# Fitting a helical minibinder to NADH-quinone oxidoreductase subunit I

This site on bacterial NADH-quinone oxidoreductase subunit I posed a problem of mixed chemistry. Exposed leucine and phenylalanine side chains lay among lysines, arginines and open backbone, so a binder had to cover greasy surface without stranding polar groups. All structures and binding effects described here were predicted by computer, not measured in a laboratory.

Target sequence: MEKESTTKTPPKIKGEVFIKKERCKGCGFCIQFCPSKVLAFSKEFNEKGYHFPEAVNPDACIGCNLCGLYCPDFAIFSVREKKSK

Starting binder, 94 residues: GPAERLINKFLARIAKAPNAKAAQEAFHDALAEIPEKGNPEANKILREEVREMRKDMIKLIMNDDDDDDEYDKKLIKLMIKFLKKLAKKLKKVW

In silico complex, binder last:
């Protein structure tokens, strides 16, 4: 009677999204290309009059930064949550 | 040149970053200044290089072997490699 941890379940990778709202011009690419569907447009407007993204499903973020690399204004980025050091 | 001076400032910030968030923020701050201060040819070069960076990021994400320290080191190396290459190309048009 030996219990085994299975290796088929990889460790859950978690990330966090950061938005510089005032750079955003509302193109929606970050929402479209997020593989984990973390983002949706806010009902609010930034100072330039655009709806900016916000994390509506933050626990699904894996920190891949595809949102940042698809943003033509570089208004959003994500990082993988890890120990700081 | 102005492209090199801009990018070298952000390379220094990335090198001194205390964590991956600070490095990523500095990287995106550098990239955001190019459409603002550059020219149409510089913006074209930036878009082309960012397309290549997306491919490199997909490869990094798909590698399940990295612990969080290895991932961060590889990410920072990609950022530095990207910015150095970008500076060389922008020097010709900016």
């Amino acid at each position: 009677m030996e219990k085994e941890s299975t290796t088929k379940t990889p460790p859950k990778i978690k990330g966090e999204v950061f938005i510089k709202k005032e750079r955003c011009k509302g193109c929606g690419f970050c929402i479209q290309f997020c593989p984990s569907k973390v983002l949706a447009f806010s009902k609010e407007f930034n100072e330039k009059g655009y709806h900016f993204p916000e994390a509506v499903n933050p626990d699904a973020c894996i920190g891949c930064n595809l949102c940042g690399l698809y943003c033509p204004d570089f208004a959003i980025f994500s990082v993988r949550e890890k120990k700081s050091k | 040149g102005p492209a090199e001076r801009l990018i070298n400032k952000f390379l220094a910030r990335i090198a001194k970053a205390p964590n991956a968030k600070a490095a990523q923020e500095a990287f995106h701050d550098a990239l955001a200044e190019i459409p603002e201060k550059g020219n149409p040819e510089a913006n074209k070069i930036l878009r082309e290089e960012v397309r290549e960076m997306r491919k490199d990021m997909i490869k990094l994400i798909m590698n399940d072997d990295d612990d969080d320290d290895e991932y961060d080191k590889k990410l920072i190396k990609l950022m530095i490699k990207f910015l150095k290459k970008l500076a060389k190309k922008l020097k010709k048009v900016w």

The binder's second helix lay across target Phe77 and Asn65, its third covered target Leu69, and its fourth approached target Arg80. Mutations below were all in the binder, and each variant was built on, and compared with, the best design so far.

## Pro35His, Ile61Met, Asp72Asn

Let's talk about histidine in place of Pro35, methionine in place of Ile61 and asparagine in place of Asp72. Together they helped predicted binding and were carried forward.

In the second helix, proline had only grazed target Pro72. Histidine, which can donate a hydrogen bond, engaged that residue's backbone and leaned on target Phe74. In the third helix, the longer methionine kept target Cys64 and added Ile62, while Asn72 remained peripheral. Either new contact could have contributed.

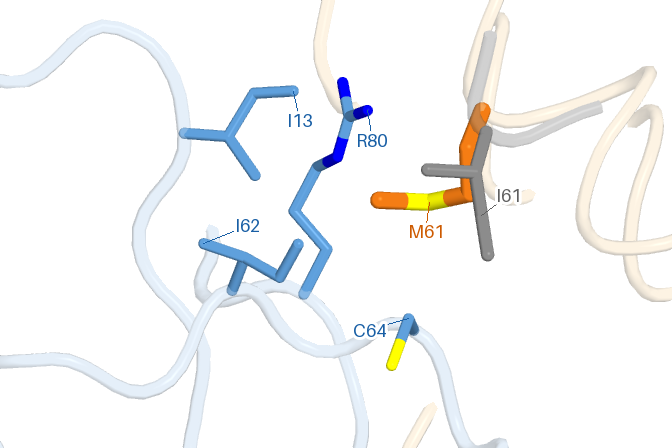
Methionine (orange) in place of Ile61 (gray), with target Ile13, Ile62, Cys64 and Arg80 in blue. The close-ups each come from a single predicted structure, whose polar contacts are dashed; the description keeps to bonds found in a majority of the models.

## Glu25Arg, Leu31Phe, Asp66Thr

On the matter of arginine in place of Glu25, phenylalanine in place of Leu31 and threonine in place of Asp66, predicted binding suffered badly.

Glu25, in the second helix, had formed a salt bridge with target Lys20, which a positive arginine could not replace. Binder Gln24 also lost its hydrogen bond to target Asn65. Phe31 still met target Phe74, Thr66 stayed marginal, and new salt bridges elsewhere apparently did not compensate.

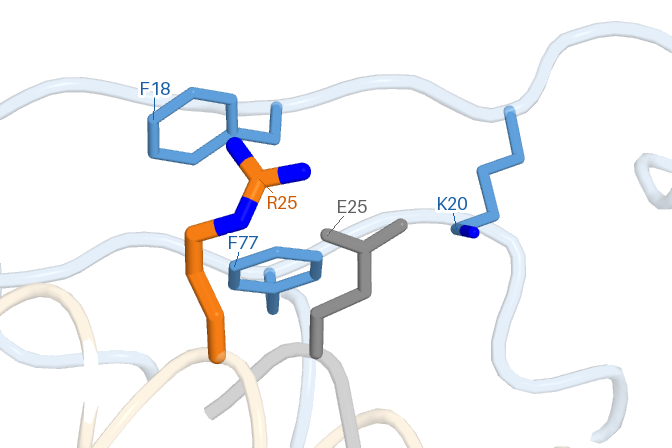
Arginine in place of Glu25, with target Phe18, Lys20 and Phe77.

## Ala32Leu, Met53Arg, Arg54Ala

Carrying leucine in place of Ala32, arginine in place of Met53 and alanine in place of Arg54, the binder was predicted to attach far less firmly.

Leu32 added contact with target Phe74, but the third helix gave up much of its hold on target Leu69. Arg53 abandoned methionine's hydrophobic contact, and alanine could reproduce neither Arg54's backbone hydrogen bond there nor its reach across target Tyr70. Uncovering this patch was the likely cost.

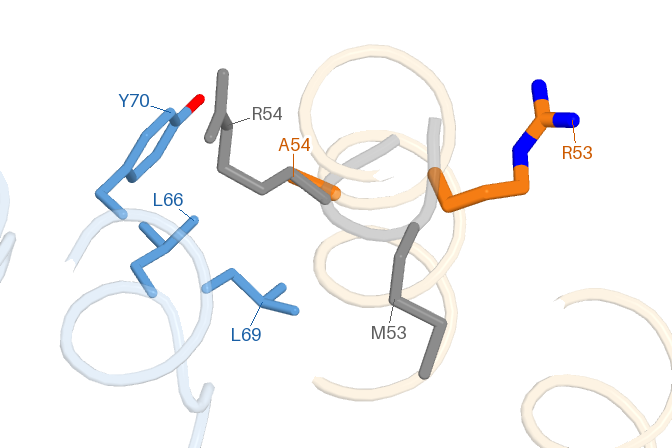
Alanine in place of Arg54 and arginine in place of Met53, with target Leu66, Leu69 and Tyr70.

## Glu25Gly, Leu31Glu, Tyr71Ile

When glycine in place of Glu25, glutamate in place of Leu31 and isoleucine in place of Tyr71 were introduced, modelled binding was greatly weakened.

Glycine, a poor helix former, surrendered the salt bridge to target Lys20, and Glu31 put a charge against hydrophobic target Phe74. Both seemed unfavorable. Ile71 still touched target Arg80, but binder Gln24 and His28 lost their hydrogen bonds to target Asn65.

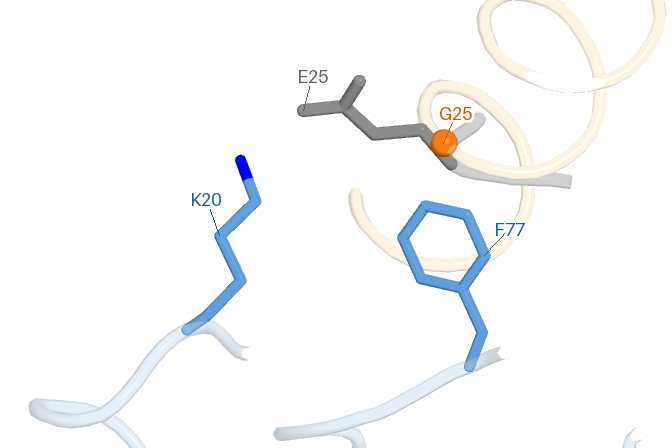
Glycine in place of Glu25, with target Lys20 and Phe77.

## Ala20Val, Asp68Gln, Tyr71Phe

With valine in place of Ala20, glutamine in place of Asp68 and phenylalanine in place of Tyr71, the variant's predicted engagement with the target intensified. It became the best design so far.

In the fourth helix, Asp68 had formed a salt bridge with target Arg80. The longer, neutral glutamine hydrogen-bonded to both that arginine's side chain and its backbone, and lay along target Glu81 and Lys82. Phe71 preserved the contact with target Arg80, and Val20 only brushed the target. Glutamine was the plausible contributor, though it was not tested alone.

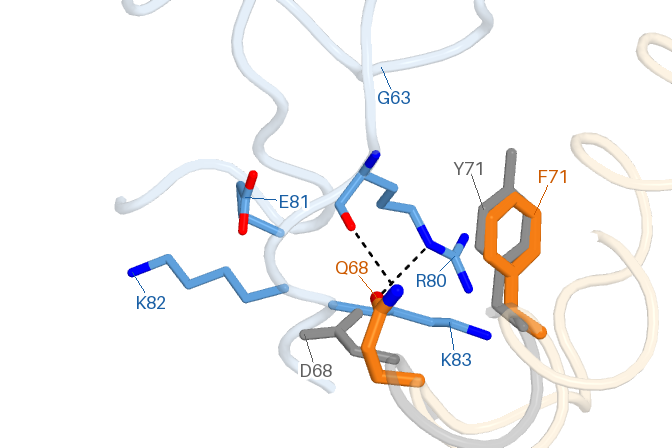
Glutamine in place of Asp68 and phenylalanine in place of Tyr71, with target Arg80, Glu81 and Lys82.

## Glu25Tyr, Leu31Tyr, Ile58Met

If tyrosine were put in place of both Glu25 and Leu31, and methionine in place of Ile58, binding would probably be severely compromised.

The prediction produced no reliable docking arrangement, so new contacts could not be read. Tyrosine removed the charge that had paired with target Lys20, and two bulky rings may have crowded the second helix's face. Ile58 had scarcely reached target Leu66.

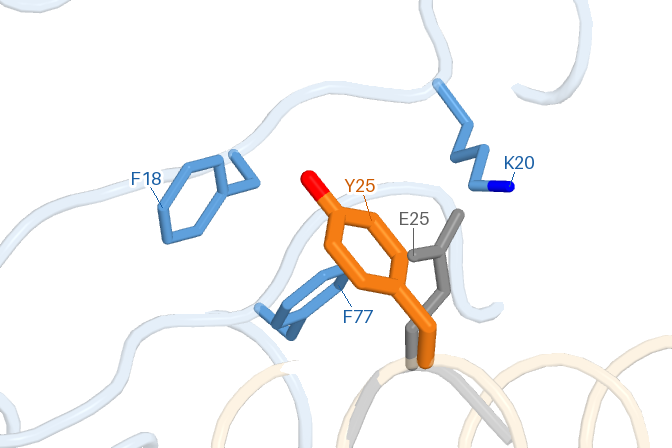
Tyrosine in place of Glu25, laid onto the earlier design's pose, with target Phe18, Lys20 and Phe77.

## Ala32Val, Gln68Asn, Phe71Val

Let's talk about valine in place of Ala32, asparagine in place of Gln68 and valine in place of Phe71. They hurt predicted binding.

The shorter asparagine kept a hydrogen bond to target Arg80 and met target Ile13, but lost the backbone bond. Val71 retained target Arg80, whereas Val32 only skimmed target Arg23. The whole binder shifted, and its Glu25 parted from target Lys20, making blame hard to localize.

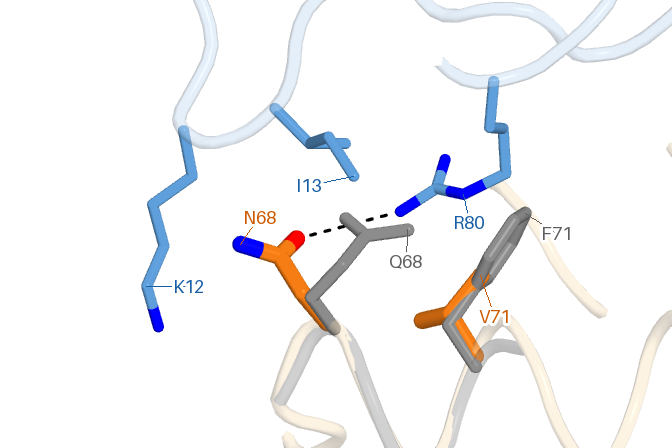
Asparagine in place of Gln68 and valine in place of Phe71, with the old binder laid onto the new pose beside target Ile13 and Arg80.

## Ala32Ile, Arg54Ala, Met57Tyr

On the matter of isoleucine in place of Ala32, alanine in place of Arg54 and tyrosine in place of Met57, computed binding suffered heavily.

Tyr57 spread from target Leu69 onto Cys64 and Asn65, and Ile32 reached target Lys20. However, Ala54 forfeited the backbone hydrogen bond to target Leu69, while binder Glu25 and His28 lost their bonds to target Lys20 and Asn65. Extra bulk seemed a poor exchange for these polar links.

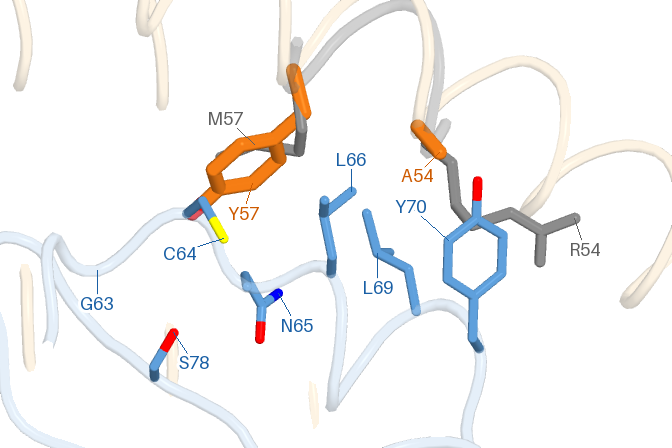
Tyrosine in place of Met57 and alanine in place of Arg54, with target Cys64, Asn65, Leu66, Leu69 and Tyr70.

## Gln24Met, His35Lys, Asp65Gly

Carrying methionine in place of Gln24, lysine in place of His35 and glycine in place of Asp65, the binder was expected to attach less firmly.

Methionine still lay against target Phe77 and Val79, but lacked the amide that had bonded to target Asn65 and the Ser78 backbone. Lys35 gained a salt bridge with target Asp73, perhaps offset by nearby target Lys25. Gly65, in a loop, gave up only a faint contact.

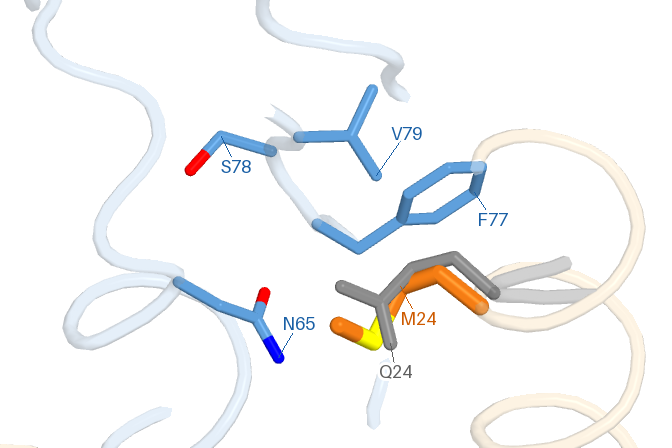
Methionine in place of Gln24, with target Asn65, Phe77, Ser78 and Val79.

## Gln24Tyr, Leu31Asn, Val50Leu

When tyrosine in place of Gln24, asparagine in place of Leu31 and leucine in place of Val50 were introduced, predicted binding was sharply weakened.

Tyrosine likewise covered target Phe77 and Val79 without making glutamine's hydrogen bonds. Asn31 set a polar amide against target Phe74, and Leu50 kept that ring but lost target Leu69. Each was a plausible liability.

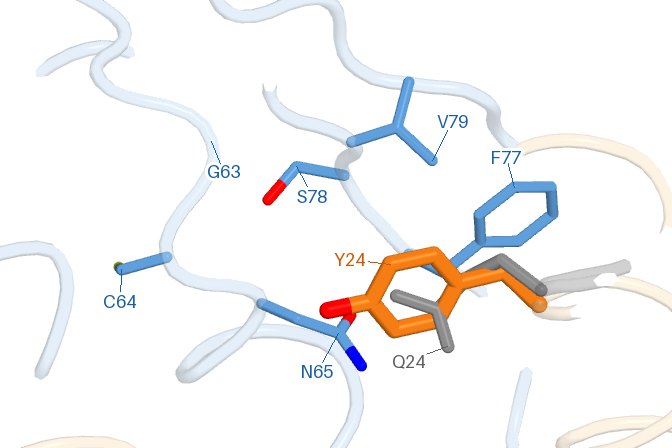
Tyrosine in place of Gln24, with target Asn65, Phe77, Ser78 and Val79.

## Leu46Arg, Asp66Ser, Phe71Leu

With arginine in place of Leu46, serine in place of Asp66 and leucine in place of Phe71, the variant's predicted engagement faded.

Arg46 still met target Phe74 from the third helix, though it brought charge into a hydrophobic cluster. Ser66 lost the loop's backbone hydrogen bond from that position to target Lys83, and Leu71 scarcely reached target Arg80. The losses may have added up.

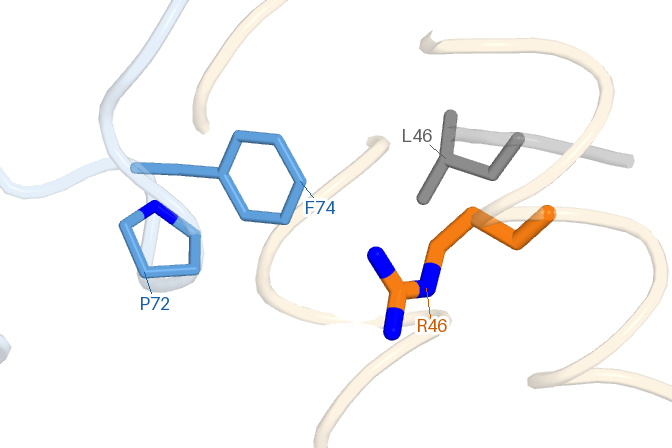
Arginine in place of Leu46, with target Pro72 and Phe74.

## Val20Gly, Arg54Tyr, Phe71His

If glycine stood in place of Val20, tyrosine in place of Arg54 and histidine in place of Phe71, binding would probably be badly compromised.

Tyr54 covered target Leu69 and Tyr70 but lost Leu66 and the backbone hydrogen bond, suggesting that size alone could not replace arginine. His71 kept target Arg80, and Gly20 remained marginal. Binder His28 and His35 also lost hydrogen bonds.

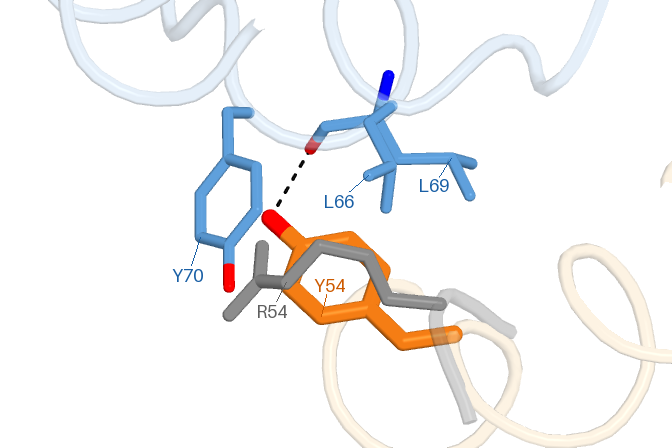
Tyrosine in place of Arg54, with target Leu66, Leu69 and Tyr70.

## Gln24Leu, Asp29Ala, Asn72Asp

Let's talk about leucine in place of Gln24, alanine in place of Asp29 and aspartate in place of Asn72. They hurt predicted binding severely.

Leucine retained only the nonpolar contacts with target Phe77 and Val79. Alanine erased Asp29's salt bridges to target Lys20 and Arg23, and Asp72 made no lasting contact. Stripping polar partners from the second helix probably explained the decline.

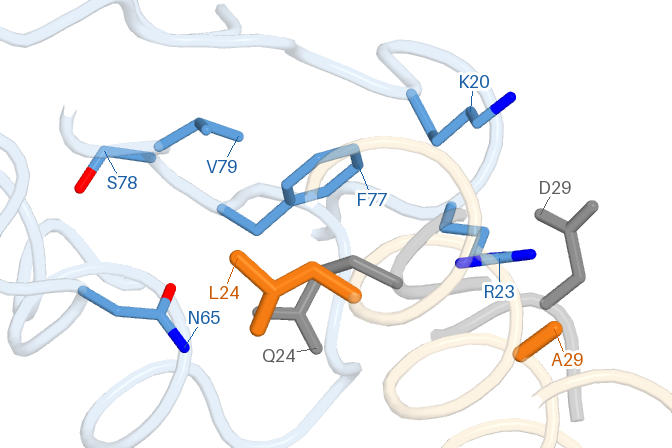
Leucine in place of Gln24 and alanine in place of Asp29, with target Lys20, Arg23, Asn65 and Ser78.

## Phe27Lys, Met61Arg, Gln68Lys

On the matter of lysine in place of Phe27, arginine in place of Met61 and lysine in place of Gln68, modelled binding suffered greatly.

Lys68 lost glutamine's hydrogen bonds, and its charge was presumably unwelcome beside target Arg80. Arg61 traded target Ile62 for Leu66. Phe27 had hardly met the target, so replacing it may instead have disturbed the binder's own core.

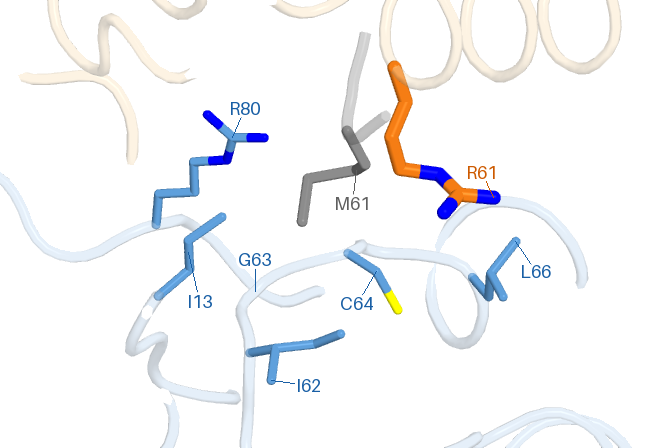
Arginine in place of Met61, with target Ile62, Cys64, Leu66 and Arg80.

## His28Pro, Ala32Met, Asp66Val

Carrying proline in place of His28, methionine in place of Ala32 and valine in place of Asp66, the binder was predicted to attach much less firmly.

No trustworthy pose emerged. His28 had bonded to target Asn65 and rested on target Gly68 and Phe77. Proline could not supply that bond and might have kinked the second helix, although the other mutations could also have contributed.

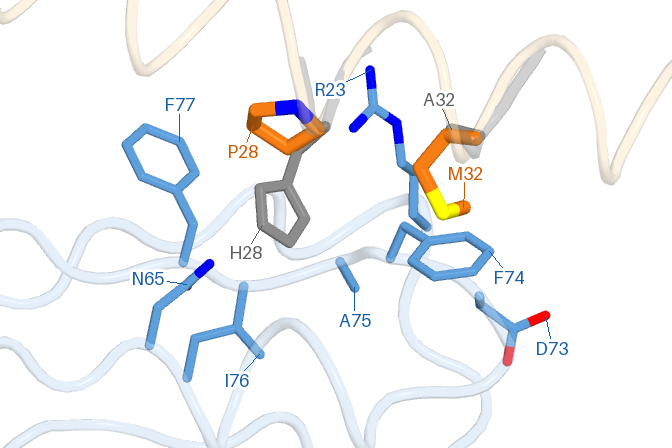
Proline in place of His28 and methionine in place of Ala32, laid onto the earlier design's pose, with target Arg23, Asn65, Phe74 and Phe77.

## Val20Ser, Lys59Arg, Gln68Asp

When serine in place of Val20, arginine in place of Lys59 and aspartate in place of Gln68 were introduced, predicted binding was weakened.

Aspartate restored the salt bridge to target Arg80 and bonded to the target Lys83 backbone, but lost the Arg80 backbone and Glu81. With Ser20 marginal and Arg59 out of contact, this supported glutamine's value without proving it.

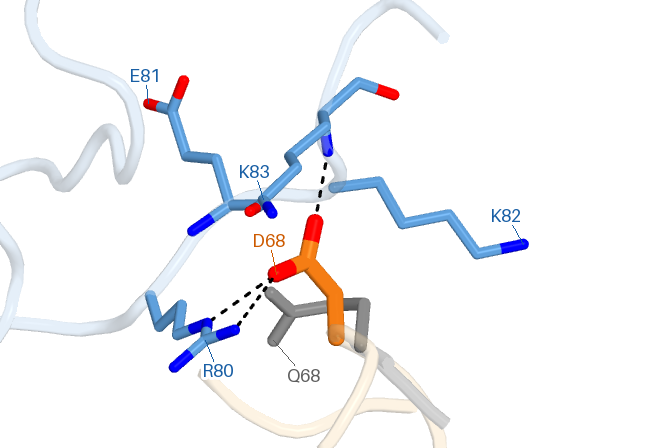
Aspartate in place of Gln68, with target Arg80, Glu81, Lys82 and Lys83.

## What the target wants from a binder

The best design overall added Val20, His35, Met61, Gln68, Phe71 and Asn72 to the start. It was predicted to bind better, with a confidently modelled interface.

Final sequence: GPAERLINKFLARIAKAPNVKAAQEAFHDALAEIHEKGNPEANKILREEVREMRKDMIKLMMNDDDDQDEFNKKLIKLMIKFLKKLAKKLKKVW

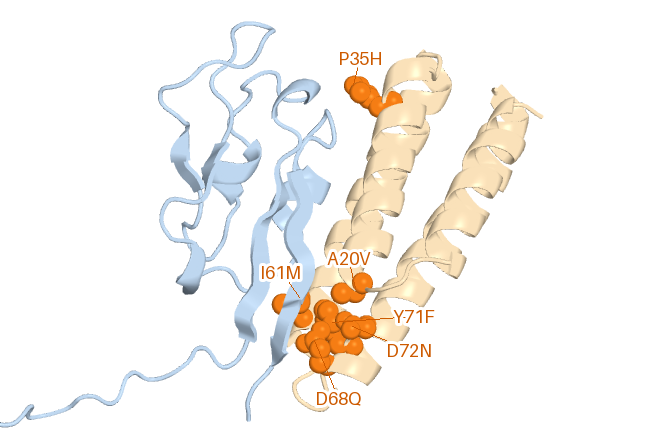
The final complex, with the target pale blue, the binder pale orange and side chains differing from the start as orange spheres.

Because mutations came in groups, individual preferences remained inferences. On the binder's second helix, the predictions favored hydrogen-bonding Gln24 and His28 at target Asn65, acidic Glu25 and Asp29 facing target Lys20 and Arg23, a small Ala32, and His35 at the target Pro72 backbone.

They favored aliphatic side chains at binder positions 31, 46, 50, 53 and 57 around target Phe74 and Leu69, and methionine at 61 against target Ile62 and Cys64. Long hydrogen-bond donors suited the exposed backbone, with binder Arg54 reaching target Leu69 and binder Gln68 reaching target Arg80, which aromatic binder Phe71 also covered.

The predictions argued against exchanging these polar anchors for bulk, putting charge against target Phe74 or Leu69, facing the target's basic residues with positive side chains, and placing proline or glycine in the middle of the second helix.